# A three-helix minibinder against YhcF

Our starting design was a 65-residue minibinder built from three helices, and it had no reliable predicted position on its target. That target was YhcF, a bacterial DNA-binding transcriptional regulator of the GntR family. Every structure and effect I describe came from a prediction model rather than a measurement, so real binding may differ.

Target sequence: MNFDSNKPIYLQIADVICEKILSGEYLPDSRIPSVREYGADIGVNPNTVMRTYEKLTTDGVIYNKRGIGYFISPEAKKLVLENERKEFLENEWPAIARRIALLDIDKSMLKI

Starting binder sequence: SREDRIKALIEEMSDEELLESIEYSAQQIIYLQENGEGEEAEEEIEFNRLILRLAIFEFIFGDDQ

Computed backbone of the complex, before any changes:
């Protein structure tokens, strides 16, 4: 797995997990890989995966069953979708819209 | 709690994994103290200190607790 140098690795791992939740690859109450398994699969130190899982647990996106593992919260998709929409509309889209205006990009040039 | 969840993960680690975790956490603390600024860096330092403390304890005293 390749990581962007502009963002902490543990947050990039969180983004990937959230994308899997949104796409339906990770379903409510399904088990996700252990910290050890995930670190081995993507070539990342387990401490970094622990940081990711602690963030996602704090955010309510995943939950832990002691001695069993980590699982997707029933509310995860809703929480992730709400947060991702907010981040996009508040931070990403205004920057894109400013560039569209500066570059004189016509709506017909956008392939949506 | 956060500490309890991290402790549970560390208790499952082998001695080799504990030593790697100790080394990594110590390196991160040093890096952040030298290069980090603000509240975000301090939070990362505290996270790594928690791992370091729990991993050292488990490595020294963890014989099937």
């Amino acid at each position: 797995m390749n990581f962007d140098s502009n963002k902490p690795i543990y947050l990039q791992i969180a983004d990937v997990i959230c994308e899997k939740i949104l796409s339906g690859e990770y379903l409510p109450d399904s088990r996700i890989p252990s910290v050890r398994e995930y670190g081995a699969d993507i070539g990342v130190n387990p401490n970094t995966v622990m940081r990711t899982y602690e963030k996602l647990t704090t955010d309510g996106v995943i939950y832990n069953k002691r001695g069993i593992g980590y699982f997707i919260s029933p509310e995860a998709k809703k929480l992730v979708l709400e947060n991702e929409r907010k981040e996009f509309l508040e931070n990403e889209w205004p920057a894109i819209a400013r560039r569209i205006a500066l570059l004189d990009i016509d709506k017909s040039m956008l392939k949506i | 709690s956060r500490e309890d969840r991290i402790k549970a993960l560390i208790e499952e680690m082998s001695d080799e994994e504990l030593l790697e975790s100790i080394e990594y956490s110590a390196q991160q603390i040093i890096y952040l103290q030298e290069n980090g600024e603000g509240e975000e860096a301090e939070e990362e330092i505290e996270f790594n200190r928690l791992i370091l403390r729990l991993a050292i304890f488990e490595f020294i005293f963890g014989d099937d607790q």

Each mutant was made from the running best and compared with it, beginning with the starting design. All replacements were in the binder.

## The side chains along the binder's helices

We began in helix 3 with E44Y, and this mutant was predicted to associate with the target less readily than the running best. An acidic side chain had given way to an aromatic ring. Neither version could be placed on the target with confidence, so there were no dependable contacts to explain the loss.

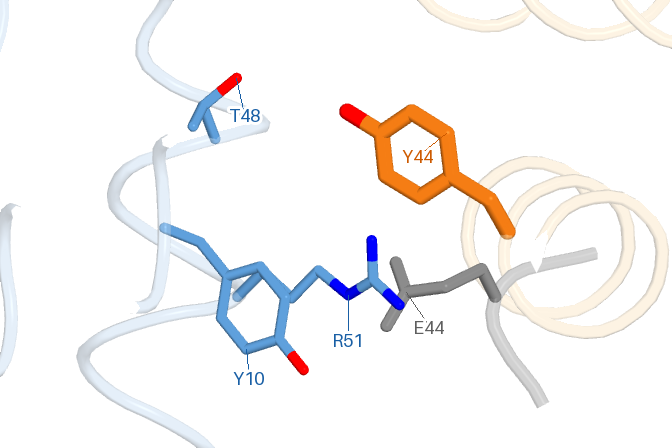
E44Y near target Y10, T48 and R51, with the old side chain in gray, the new one in orange and target residues in blue, as in all the close-ups. Throughout, dashed lines are the polar contacts of just the one model drawn; only those that persist from model to model count as bonds in the text.

E20Q, in helix 2, left predicted binding about level with the running best. Glutamine kept the shape of glutamate while removing its charge. The binder's position remained uncertain, and the replacement was not kept.

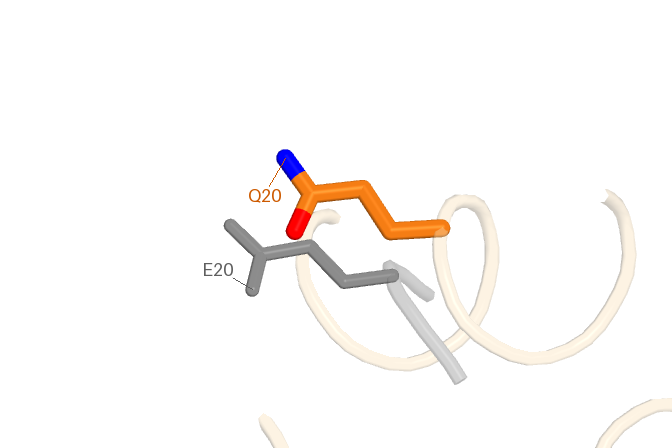
E20Q, with no target residue close enough to be drawn.

The binder with both E44Y and I51K came out as a weaker predicted hit than the running best. This pair added a ring and a positive charge to helix 3, again without a settled binding mode. Since E44Y had already lost ground alone, we could not pin the result on the lysine.

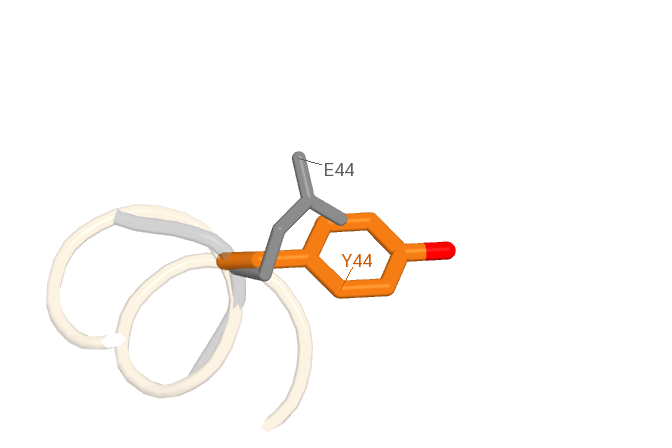
E44Y in the mutant that also carried I51K, with the old binder laid onto the new pose and no target residue near enough to draw.

The E40K mutant was expected to bind less strongly than the running best. It reversed a charge early in helix 3, but with both complexes uncertain I could not tie the loss to any target residue.

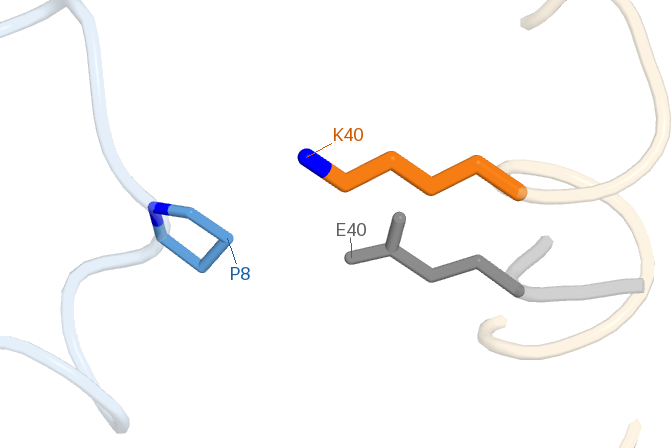
E40K beside target P8.

Relative to the running best, E11L and E12W together seemed to disfavor complex formation in the model. Two neighboring acids in helix 1 had become hydrophobic. The extra nonpolar surface brought no well-defined interface, and the two effects could not be separated.

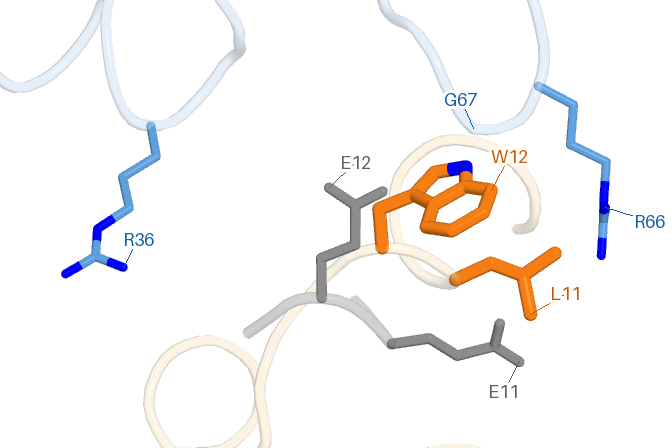
E11L and E12W, shown with target R36, R66 and G67.

With F47E, the binder was predicted to associate less readily than the running best. Here we went the other way, trading a hydrophobic ring in helix 3 for an acid. There were still no trustworthy contacts to interpret, and the starting design stayed in place.

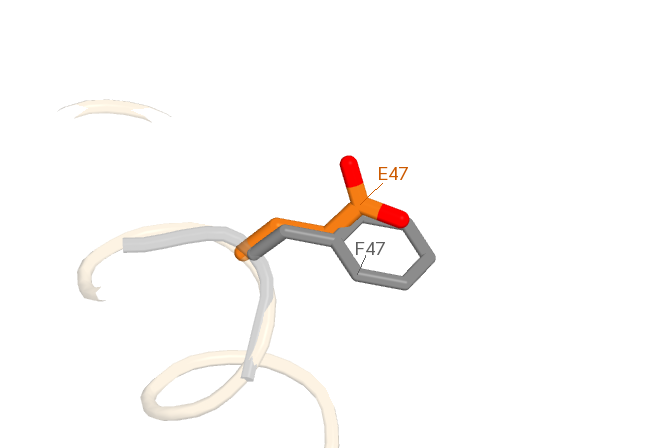
F47E, with the old binder laid onto the new pose and no target residue within drawing range.

## Around target N47 and E54

S25A, in helix 2, sent predicted binding far above the running best. With serine, the binder had lacked a convincing position; with alanine, we had a modelled interface to read, in which the binder's A25 just grazed target N47.

So faint a contact could hardly explain so large a gain. Alanine favors helices more than serine does, and it has no hydroxyl needing a hydrogen-bond partner. My inference was that it steadied helix 2 or let it settle more closely against the target. S25A was carried forward.

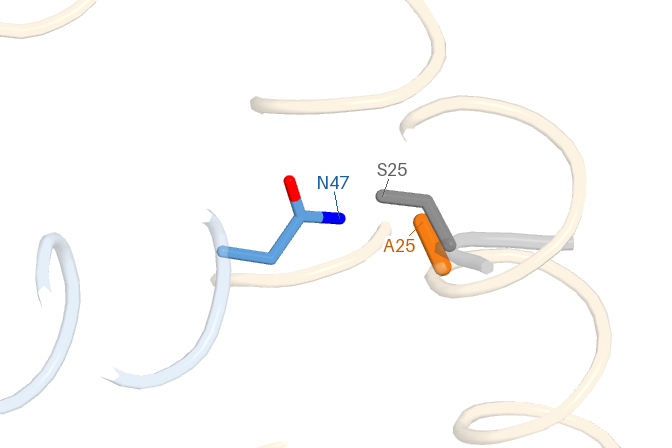
S25A beside target N47.

The binder with R2P, at the start of helix 1, was a stronger predicted hit than the running best. The arginine had packed against target E54, whereas the proline only brushed it, so the contacts did not account for the improvement. Proline often fits well in the first turn of a helix, where its missing backbone NH costs little, and it may have helped to organize this end of the binder. The running best now carried S25A and R2P.

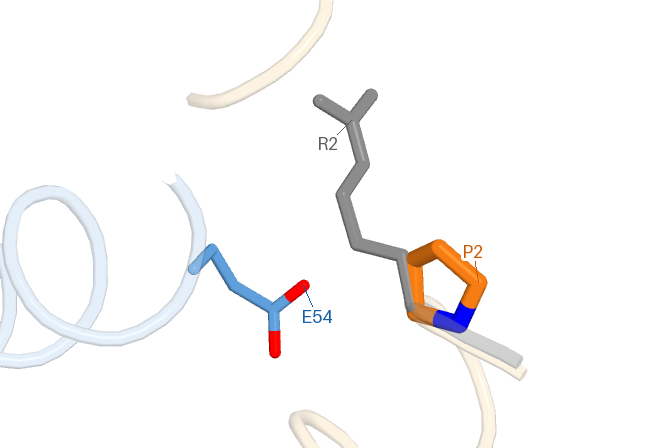
R2P beside target E54.

## Facing target Y10 and R51

Back in helix 3, the E44I mutant was expected to bind far less strongly than the running best. The binder's E44 had been doing several jobs: it hydrogen-bonded to target Y10, formed a salt bridge with target R51, and packed against both. With isoleucine, the model could no longer place the binder reliably. A short, branched hydrocarbon offered neither polar interaction, and probably could not reach across the two target side chains to compensate. We kept the running best.

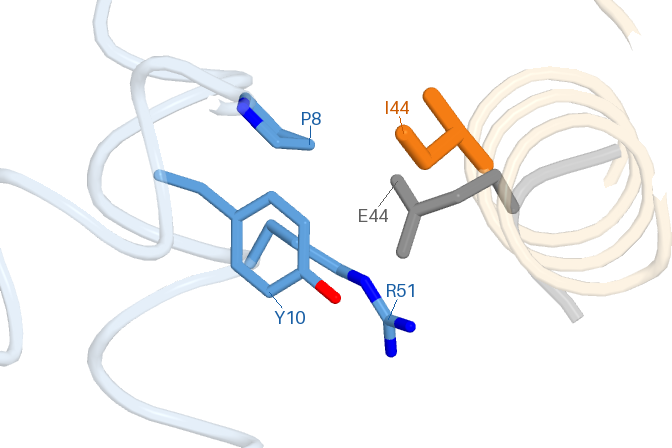
E44I with target P8, Y10 and R51.

Relative to the running best, E20S and E44Y together seemed to favor the modelled complex. In helix 2, the binder's S20 made only marginal contact with target N45, just as E20 had. In helix 3, Y44 gave up the glutamate's hydrogen bond and salt bridge but still packed against target Y10 and R51. Meanwhile, the binder's E40 gained a hydrogen bond to Y10 and packed against it.

I read this as a plausible division of labor, with tyrosine offering a flat face to the target's ring and arginine while E40 took over the hydrogen bond. Neither replacement was tested alone in this background, however, so the credit belonged to the pair. Remember that E44Y had been unfavorable in the starting design, which warned us that a verdict on a poorly placed binder need not hold later. Both replacements joined the running best.

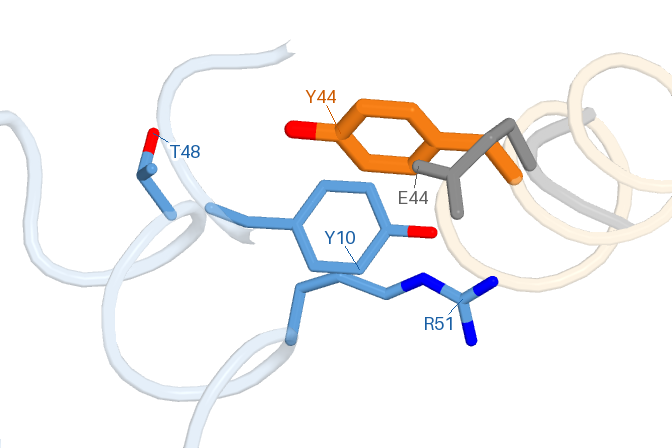
E44Y in the mutant that also carried E20S, with target Y10, T48 and R51.

## Near target R36 and R51

The E12F mutant was predicted to associate much less readily than the running best. The binder's E12, in helix 1, had only skimmed target R36, yet with phenylalanine the binding mode became uncertain. That light contact did not explain the size of the loss. An acid may have suited the neighborhood of the arginine, or a large ring may have been awkward there. Either idea fitted the earlier mutant containing E12W, though that one had also changed position 11.

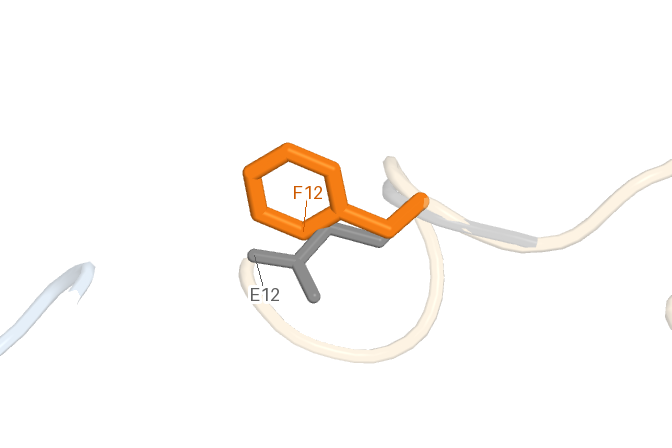
E12F, with no target residue near enough to appear.

E43R, in helix 3, brought predicted binding far below the running best. The binder's E43 had been at the very edge of contact with target R51, and the mutant had no dependable placement. Putting one arginine near another could have turned a mild attraction into repulsion, although the contacts alone could not establish that. Neither this replacement nor E12F was kept.

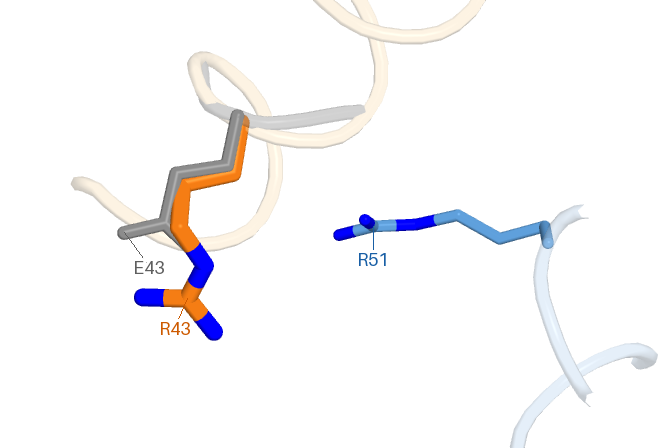
E43R near target R51, with the mutant laid onto the earlier design's pose.

## Against target M50, E54 and N47

The binder with I6M and S21D was a much weaker predicted hit than the running best. In helix 1, the binder's I6 had packed against target M50 and E54. In helix 2, its S21 had hydrogen-bonded to target N47, including through the backbone. After the double replacement, the model lost its grip on how the two proteins fitted together. Flexible methionine might have filled the space less snugly, or aspartate might have been too large and too charged for the serine's site. We could not tell which mattered, and the pair was dropped.

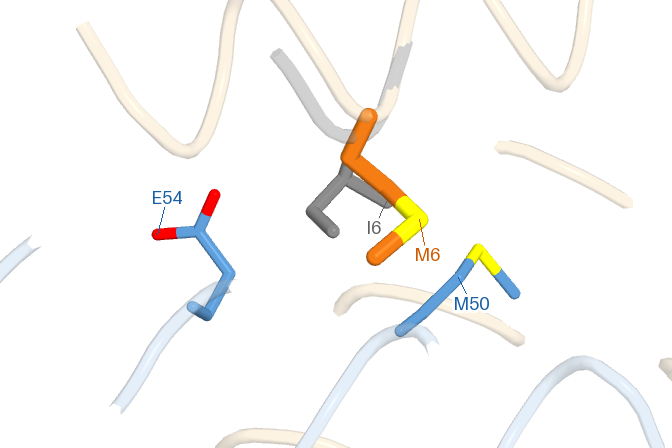
I6M near target M50 and E54, with the mutant that also carried S21D laid onto the earlier design's pose.

The I6N mutant was expected to bind far more weakly than the running best. This time position 6 changed alone, and the isoleucine's packing against target M50 and E54 gave way to an uncertain complex. Asparagine is roughly similar in size, but it is polar and a poor helix former. I inferred that the site suited a nonpolar side chain against the methionine and the glutamate's carbon stem. Isoleucine stayed.

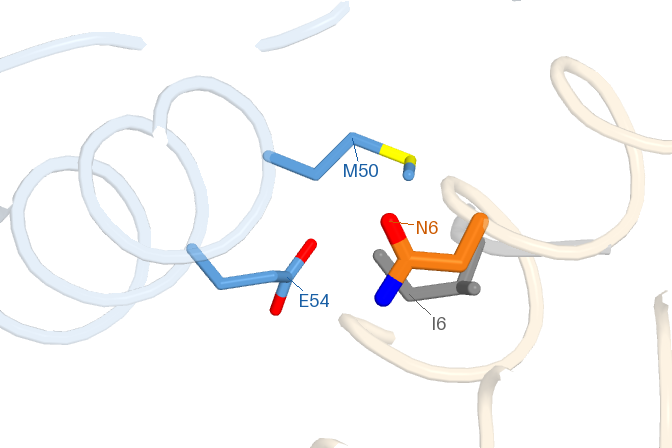
I6N near target M50 and E54, with the mutant laid onto the earlier design's pose.

## Helix 3 along target R51 and M50

Relative to the running best, E43L seemed to strongly disfavor complex formation in the model. Leucine made the same glancing contact with target R51 as the binder's glutamate had, so the contacts offered no explanation. Notice, though, that a neutral residue had now fared badly here, as had a positive one. Repulsion by arginine could not cover both results. The common feature was the missing acid, which suggested that E43 contributed through longer-range attraction, and it remained in the running best.

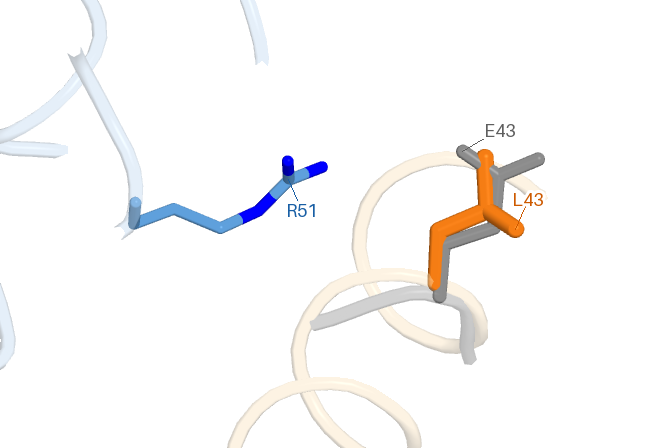
E43L beside target R51.

With Y44W, the binder was predicted to associate far less readily than the running best. Its tyrosine had packed against target Y10 and R51. Tryptophan kept R51 but left Y10, lying against target N47 and T48 instead.

The changes spread beyond that position. The binder's E17 gained packing against target R36, and its E40 packed against target P8 and formed a salt bridge with R51. Its Y24, however, lost the hydrogen bond to target T48. The larger ring apparently intruded on the region used by helix 2, and the new contacts did not make up for the disturbance. We kept tyrosine.

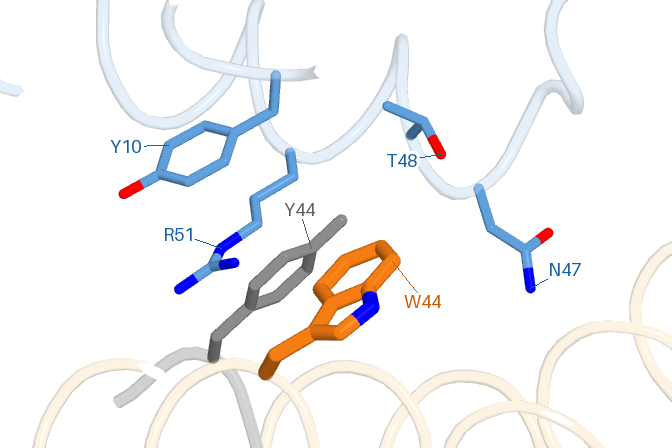
Y44W among target Y10, N47, T48 and R51.

I51N, farther along helix 3, drove predicted binding far below the running best. The binder's I51 had packed against target M50, and with asparagine no reliable arrangement emerged. As at position 6, a polar amide was probably a poor partner for the methionine. The replacement was discarded.

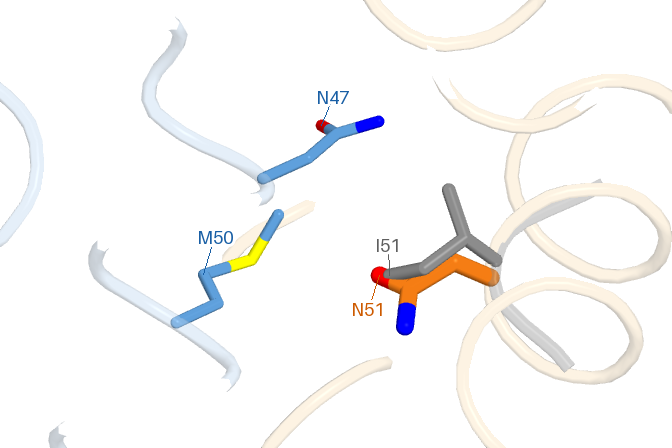
I51N near target N47 and M50, with the mutant laid onto the earlier design's pose.

The binder with I51D was also a far weaker predicted hit than the running best. Again, packing against target M50 gave way to a doubtful placement. Burying a charge is costly, but neutral asparagine had done badly too, so loss of the hydrophobic side chain was the simpler inference. The earlier mutant containing I51K was consistent with this, without being a clean test.

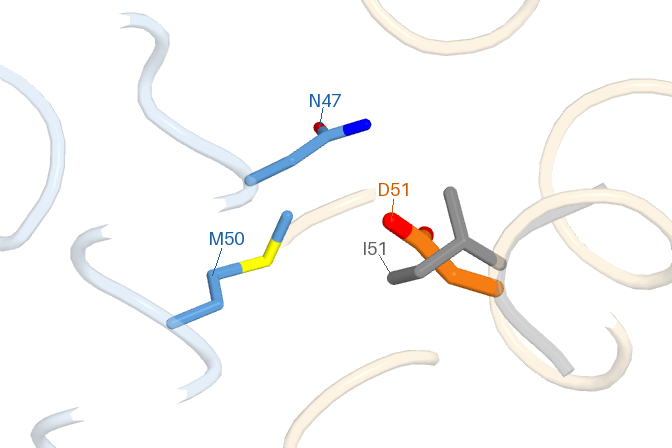
I51D near target N47 and M50, with the mutant laid onto the earlier design's pose.

## The whole interface

The overall best carried R2P, E20S, S25A and E44Y. It was predicted to bind far better than the starting design, and its interface was modelled with confidence.

Final binder sequence: SPEDRIKALIEEMSDEELLSSIEYAAQQIIYLQENGEGEEAEEYIEFNRLILRLAIFEFIFGDDQ

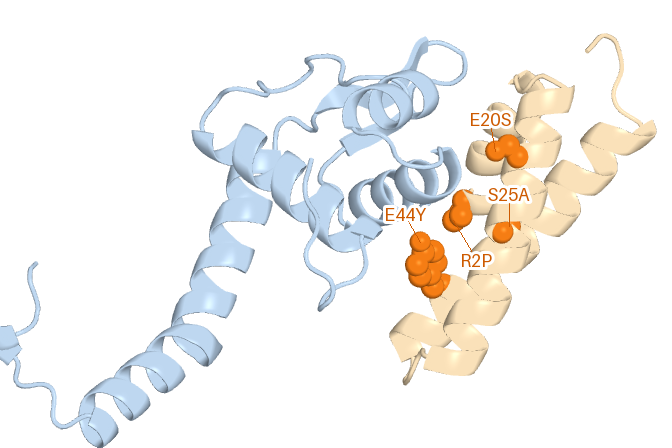
The whole final complex, with the target in pale blue, the binder in pale orange and the side chains that differ from the start as orange spheres.

So what did this target want from a binder? The predictions favored hydrophobic side chains around target M50, supplied by the binder's I6, L9, F47 and I51, with L9 also reaching target V35. Along helix 2, they favored a small alanine at position 25, while the binder's S21 hydrogen-bonded to target N47. Its Y24 packed against target N45 and N47 and hydrogen-bonded to T48. Facing target Y10 and R51, the preferred design, which also carried S20, used tyrosine at position 44, supported by E40 against Y10 and F47 against R51.

Complementary charges completed the modelled interface. The binder's R5 paired with target E54 and packed against T57 and N64, and its E17 paired with target R36, although neither position was varied. The predictions also favored proline at position 2 and retaining the acids at 12 and 43, despite their faint contacts. They argued against polar residues at 6 and 51, against changing I6 and S21 together to methionine and aspartate, and against isoleucine or the bulkier tryptophan at 44.